A nanobody against the UPF0102 protein UZ11_BCD004000653

How does a small protein get a grip on a surface that mixes greasy side chains, charges and exposed backbone? Burying hydrocarbon pays only if the shapes fit, and every polar group that gives up water needs a new partner. That is the problem posed by a site made largely of strands and loops on UZ11_BCD004000653, a UPF0102 protein from Bacteroidota. All the structures and outcomes here are computed predictions, and none comes from an experiment.

Here is the target: MKSNRLIGEKGESIACQYLIEHGYTLLERNWTVGHKEIDIICKDDDLYVFVEVKTRKVLKQGLPEESISEQKIKSVTDAALIFLEDKKYKDIRFDVISIILKNESQFELLHIKDAFY

And here is the starting nanobody: QVQLQESGGGLVQAGGSLRLSCAASGGTFSIVATGWFRQAPGKEREFVAASVSVINYTYYADSVRGRFTISRDNAKNTVYLEMNSLKPEDTAVYYCAATNLFTITLSDQSSYNFWGQGTQVTVSS

Here is the predicted structure of the unmutated complex.
């Protein structure tokens, strides 16, 4: 519970730093509308990108399973449309960033562009 | 170097099923995703399905969603494509593809840097 929230916050920080280093402009983190939340909202040039961050920690018995539900996908896509109501845009993209925490200083990151719609 | 070998293709009647296999060898620990693409005669190669090895995530082209299932056996370094309710328009050469890149688009063939030779699937009416 507390440890899961802290793991998630660490993963989101790693993802934000990764996106900044790769030329993205960070707009929002943990943006909320109603009961819906988007982990990261950023831009790749003029393209709005909505990012779901999945963070896991390596355990002695292996890596826990991780997935993204259809319910979560709909929640994120609905929230994105609300965020965009007062903005001009041509196109949007939904990405997943998967982060595996190895220890205090080591992690593995996978960026899946255009992961869902 | 990673090598991919497809198997399981063949001739099947419409409404039938086939299971394709993609066996990987040579440095397979670096593979982060495996996908299936297909190419019908006279058409461009198109995305079918992908499985991400580091998370339990699968992605399907709209044309096959609900009919095809991608799965993975990590012990055998093998990815499967179960194809059900086959239609004549599913006729194509099916290619297995894999990637060790850390920034990928699952449906984009340019994200995949290892490719199999392909296996023919023919669906007759």
């Amino acid at each position: 519970m507390k440890s899961n929230r802290l793991i998630g916050e660490k993963g989101e920080s790693i993802a934000c730093q990764y996106l900044i280093e790769h030329g993205y402009t960070l707009l929002e983190r943990n943006w909320t509308v109603g009961h819906k939340e988007i982990d990261i909202i950023c831009k790749d040039d003029d393209l709005y990108v909505f990012v779901e961050v999945k963070t896991r920690k390596v355990l002695k018995q292996g890596l826990p399973e991780e997935s993204i539900s259809e319910q979560k996908i709909k929640s994120v896509t609905d929230a994105a449309l609300i965020f965009l109501e007062d903005k001009k845009y041509k196109d949007i993209r939904f990405d997943v960033i998967s982060i595996i925490l190895k220890n205090e200083s080591q992690f593995e990151l996978l960026h899946i562009k255009d992961a869902f719609y | 170097q990673v090598q991919l070998q497809e198997s399981g293709g063949g001739l099947v009647q419409a409404g039938g099923s086939l299971r394709l296999s993609c066996a990987a060898s040579g440095g397979t620990f670096s593979i982060v995703a495996t996908g299936w693409f297909r190419q019908a005669p006279g058409k461009e190669r198109e995305f079918v399905a992908a499985s991400v090895s580091v998370i339990n995530y699968t992605y399907y082209a709209d044309s096959v969603r609900g009919r095809f299932t991608i799965s993975r056996d990590n012990a055998k370094n093998t990815v499967y494509l179960e194809m059900n309710s086959l239609k004549p328009e599913d006729t194509a050469v099916y290619y297995c593809a894999a990637t060790n890149l850390f920034t990928i688009t699952l449906s984009d063939q340019s994200s995949y840097n290892f490719w199999g030779q392909g296996t023919q699937v023919t669906v007759s009416s």

Numbering runs sequentially along each chain, without an antibody scheme. In the starting model, the binder's CDR3 pairs its backbone with target H111 and K113 and lays I104 against target L110 and I112. CDR2 reaches target R56, E66, I68 and A115. Every mutation is in the binder, and we compare each mutant with the reference, the best design up to that point.

We begin in CDR2 with I55L, which is predicted to improve binding. Isoleucine leans on target R56, whereas leucine meets target E66 and S98. Moving the branch farther from the backbone may let the same amount of hydrocarbon settle more comfortably. This mutant becomes the reference.

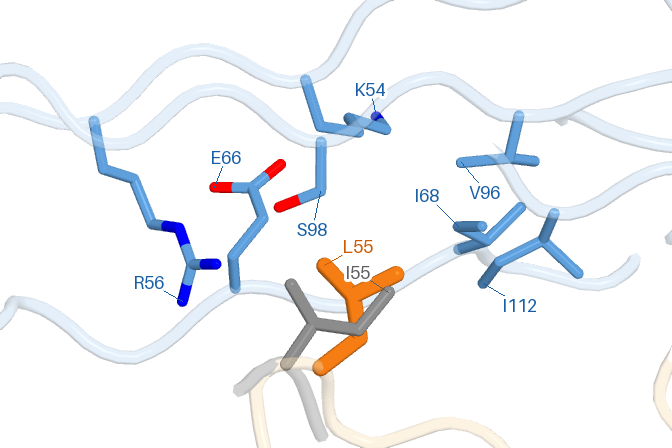
I55L, with the old side chain in gray, the new one in orange, and target residues including R56, E66 and S98 in blue. Each close-up shows one of several predicted models, with close polar atoms joined by dashes; the text counts only contacts that most of the models share.

With I104Y in CDR3, the modelled interaction gets much weaker. Isoleucine rests on target L110 and I112 while its backbone bonds to H111 and K113. With tyrosine, the complex cannot be placed reliably, so we can only suspect that the ring is too bulky. We keep isoleucine.

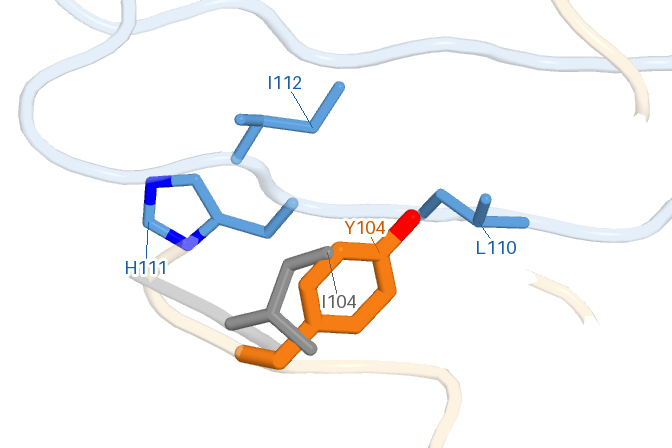
I104Y beside target L110, H111 and I112.

I104V scores below the reference. Valine preserves the backbone bonds and the contact with target I112 but, being a carbon shorter, no longer reaches L110. That lost packing is the likely cost, and I104 stays.

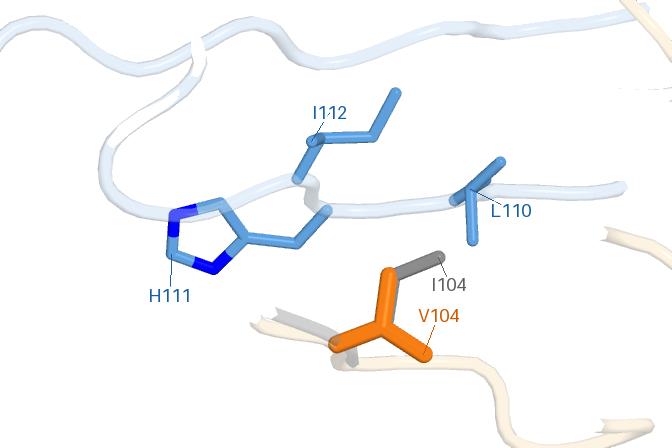
I104V with target L110, H111 and I112.

The pair V54P/Y57R is predicted to destabilize the complex. Proline keeps the backbone bond to target R56 and trades I100 for L110. Arginine bonds to the backbone of target I68, giving up tyrosine's packing on that residue and its bond to the A115 backbone. Binder V52 also loses target I112, and binder L55 changes partners. With so much of CDR2 shifting, we cannot blame either mutation alone, and we keep neither.

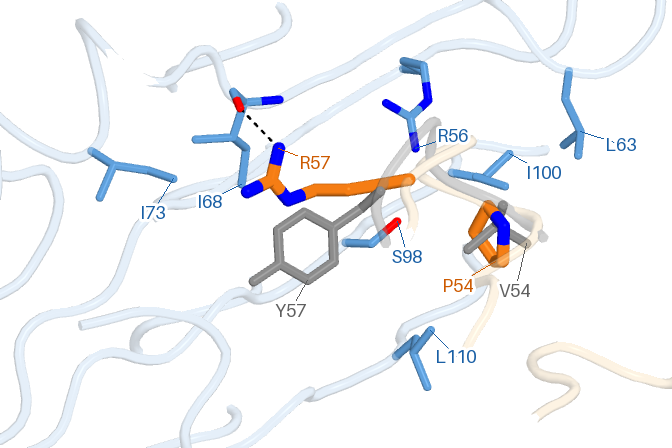
V54P/Y57R among target R56, I68, I100 and L110.

I104L is computed to be unfavorable and is set aside. Leucine makes the same contacts as isoleucine, although a hydrogen bond between binder R65 and target Y117 disappears elsewhere. The local contacts don't explain the result, but branching pattern may matter here as well as size.

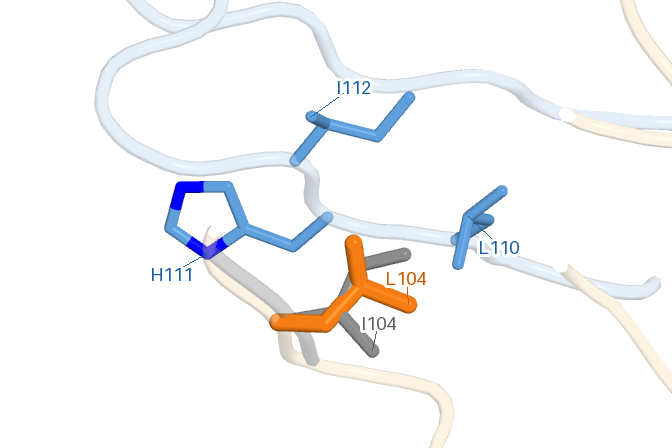
I104L next to target L110, H111 and I112.

Next door, T103E is predicted to improve binding by a large margin. Threonine hydrogen-bonds to target Y18 and lies against H111 and K113. Glutamate gives up Y18, retains the packing and forms a salt bridge with K113. Pairing with that lysine plausibly outweighs the lost bond, and E103 joins the reference.

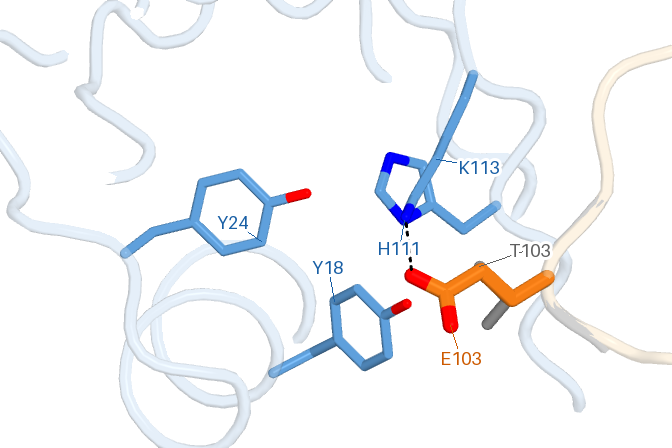
T103E near target Y18, H111 and K113.

S53M/L101I scores below the new reference. Position 53 has no lasting target contact before or after, and position 101 only grazes target L110. Binder N56 even gains a hydrogen bond to target E65, so the contacts offer no explanation. Both mutations are dropped.

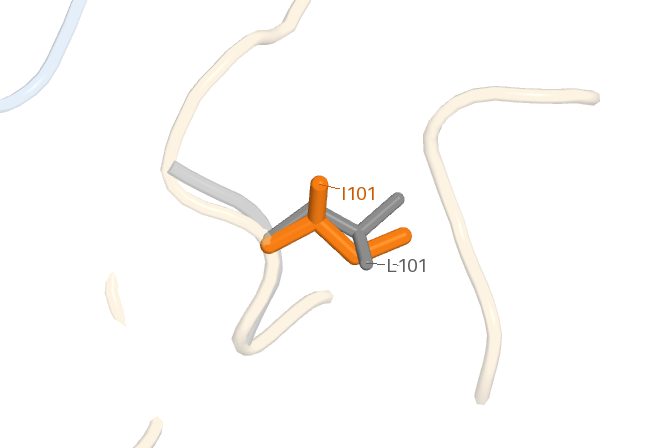
L101I, with no target residue close enough to be drawn.

F102K/E103T leaves predicted binding about level, and the reference stands. Lysine keeps phenylalanine's backbone bond to target H111, while threonine recovers Y18 and loses the K113 salt bridge. Since threonine alone scored far below glutamate, lysine at 102 may be compensating, though no new contact shows how.

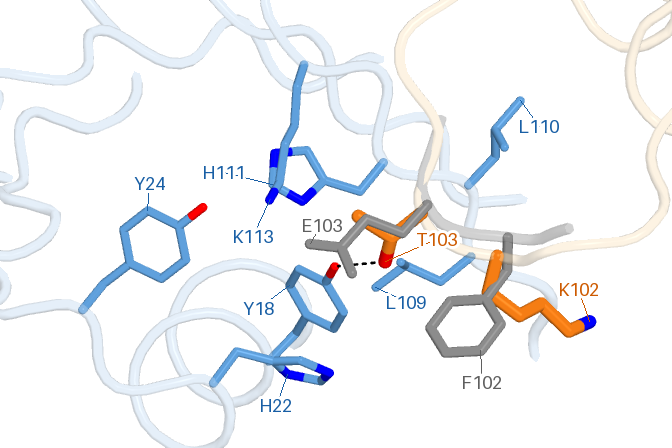
F102K/E103T with target Y18, H111 and K113.

V54N is computed to be roughly neutral. In the current reference, valine touches target I100; asparagine loses that contact, while its backbone bonds to target R56. The exchange appears even, and we stay with valine.

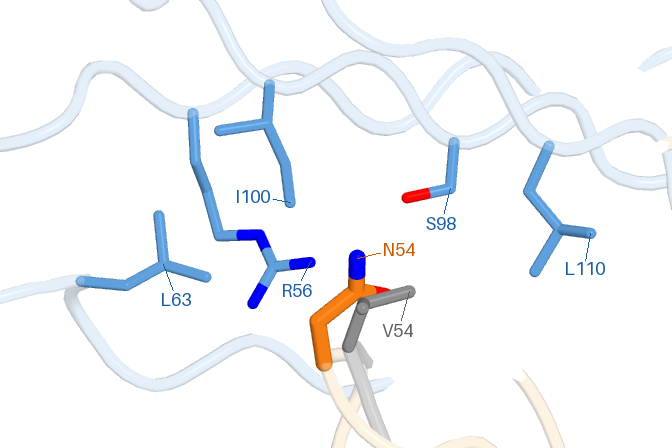
V54N near target R56 and I100.

For T105Y, the modelled interaction gets weaker. Threonine only brushes target K113 and D114, whereas tyrosine presses against both. Covering charged groups with a ring may cost more in lost hydration than it returns in packing, so T105 remains.

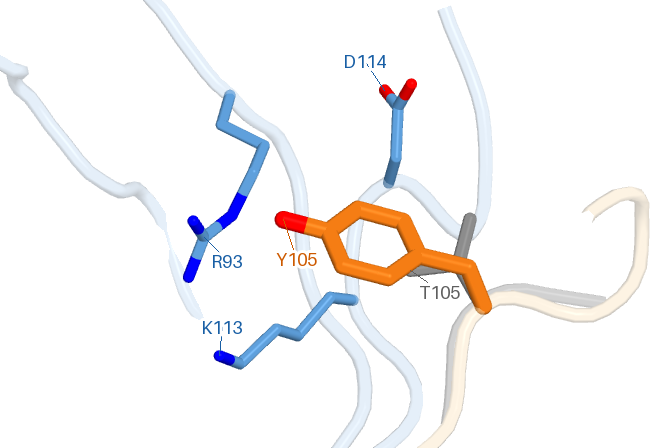
T105Y beside target R93, K113 and D114.

L101R/F102R is predicted to stabilize the complex. Like the leucine before it, R101 hardly reaches target L110. R102 keeps the backbone bond to target H111 and adds a salt bridge to E108. That bridge is an appealing explanation, but the mutations arrive together and we cannot divide the credit. Both enter the reference.

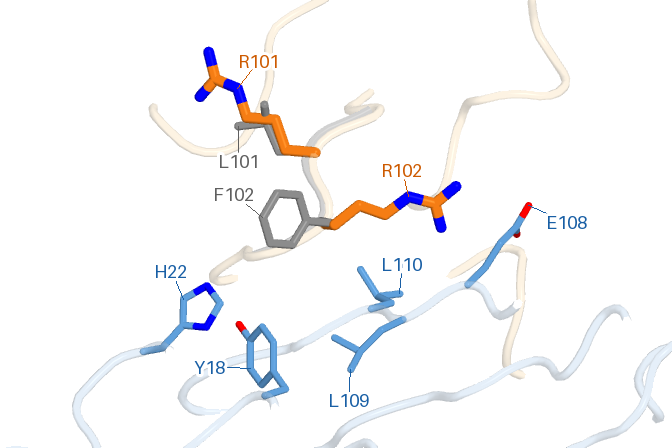
L101R/F102R with target E108, L109 and L110.

L55Y/L106Y is predicted to impair binding severely. L55, by now against target K54 and S98, gives way to a ring lying on S67, I68, V96 and I112. Position 106 moves from target I112 to D114 and A115. Meanwhile, binder V54 loses target I100, and binder Y57 loses its bond to the A115 backbone. The added bulk seems to displace the loops, though either ring could be responsible. Both leucines stay.

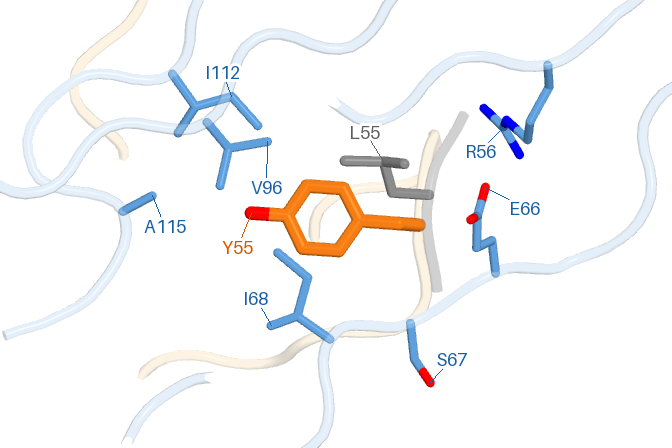
L55Y among target S67, I68, V96 and I112.

R102H scores about level with the reference, which we retain. Histidine loses the salt bridge to target E108, gains a hydrogen bond to the L109 backbone and preserves the backbone pairing with H111. The bridge is apparently replaceable, at least with R101 present.

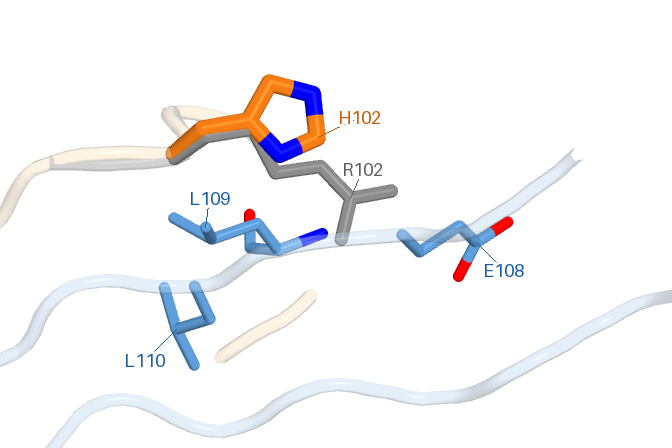
R102H beside target E108, L109 and L110.

Y57F makes little difference to the modelled interaction. Removing the hydroxyl ends the bond to the backbone of target A115, but the ring still meets I68 and now rests on A115 too. This suggests that the ring matters more than the hydroxyl. The reference keeps tyrosine.

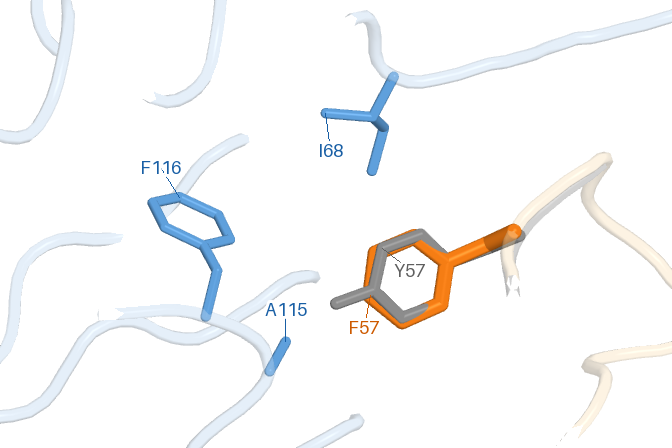
Y57F with target I68, A115 and F116.

R102N/I104S is computed to be strongly unfavorable and is discarded. The backbone bonds survive, and binder T105 settles against target K113, but the E108 salt bridge goes, as does position 104's packing on L110 and I112. The earlier mutants make I104S the likelier cause, although this pair does not isolate it.

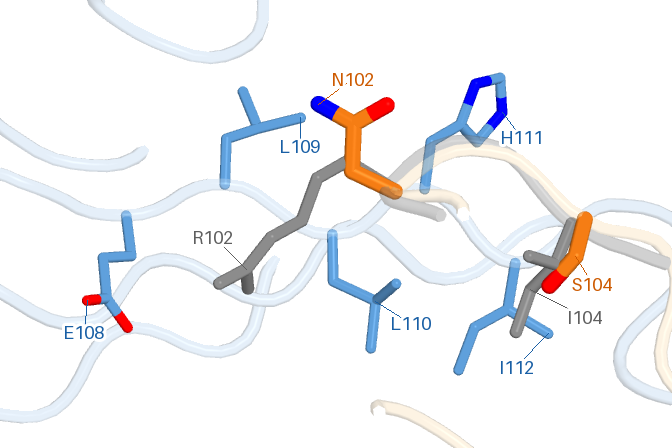
R102N/I104S along target E108, L110, H111 and I112.

With N56I, predicted binding is essentially unchanged. Either residue touches target S67 and pairs its backbone with E66, a bond that needs no particular side chain. Isoleucine adds contact with target E65, while binder L55 loses target K54. Asparagine stays.

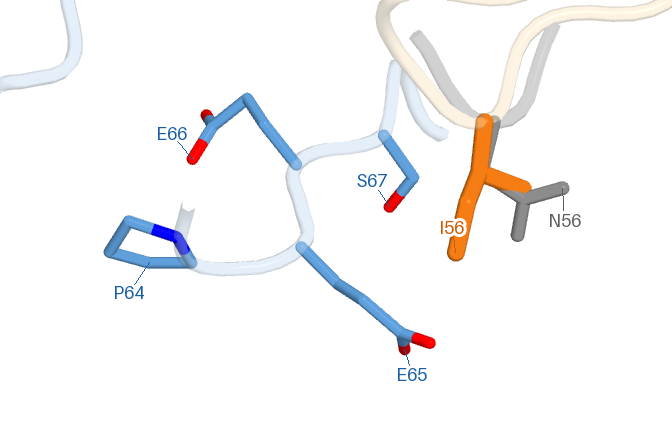
N56I beside target E65, E66 and S67.

V54S/S107K scores much the same as the reference and is not adopted. Position 54 again exchanges packing on target I100 for a backbone bond to R56. At 107, serine has no persistent partner, while lysine forms a salt bridge with target D114. A new charge pair evidently does not guarantee a predicted gain.

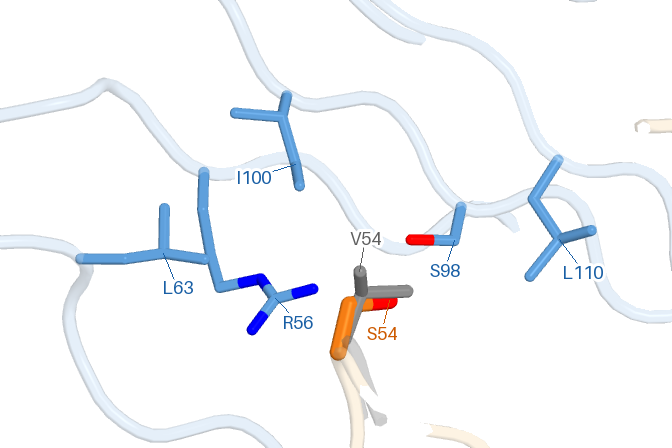
V54S near target R56 and I100.

The best design overall is therefore I55L/L101R/F102R/T103E. It scores far above the starting nanobody, and its interface is modelled with confidence.

Its sequence is: QVQLQESGGGLVQAGGSLRLSCAASGGTFSIVATGWFRQAPGKEREFVAASVSVLNYTYYADSVRGRFTISRDNAKNTVYLEMNSLKPEDTAVYYCAATNRREITLSDQSSYNFWGQGTQVTVSS

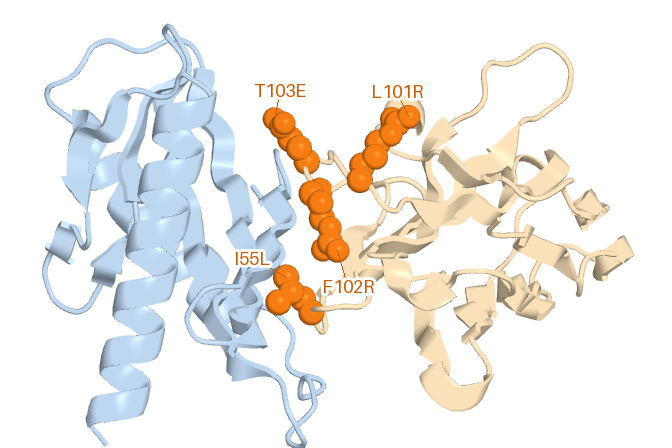
The whole final complex, with the target in pale blue, the binder in pale orange and the side chains that differ from the start as orange spheres.

So what does this target want? The predictions favor a CDR3 whose backbone pairs with target H111 and K113, with isoleucine at 104 covering L110 and I112. Beside it, they favor glutamate at 103 for target K113, and arginines at 101 and 102 taken together, although histidine serves about as well at 102. In CDR2, they favor leucine at 55 and accept either tyrosine or phenylalanine at 57 against target I68, with more freedom at 54 and 56. Binder V32, V52 and L106 complete the hydrophobic cover over target L110 and I112, while binder Y59, D62 and R65 meet target Y117.

The predictions argue against shrinking, enlarging or rebranching I104, against tyrosine at 105, and against the pairs L55Y/L106Y, V54P/Y57R and S53M/L101I. At this site they favor closely fitted aliphatic side chains flanked by well-placed charges, and extra contact alone is no promise of a better design.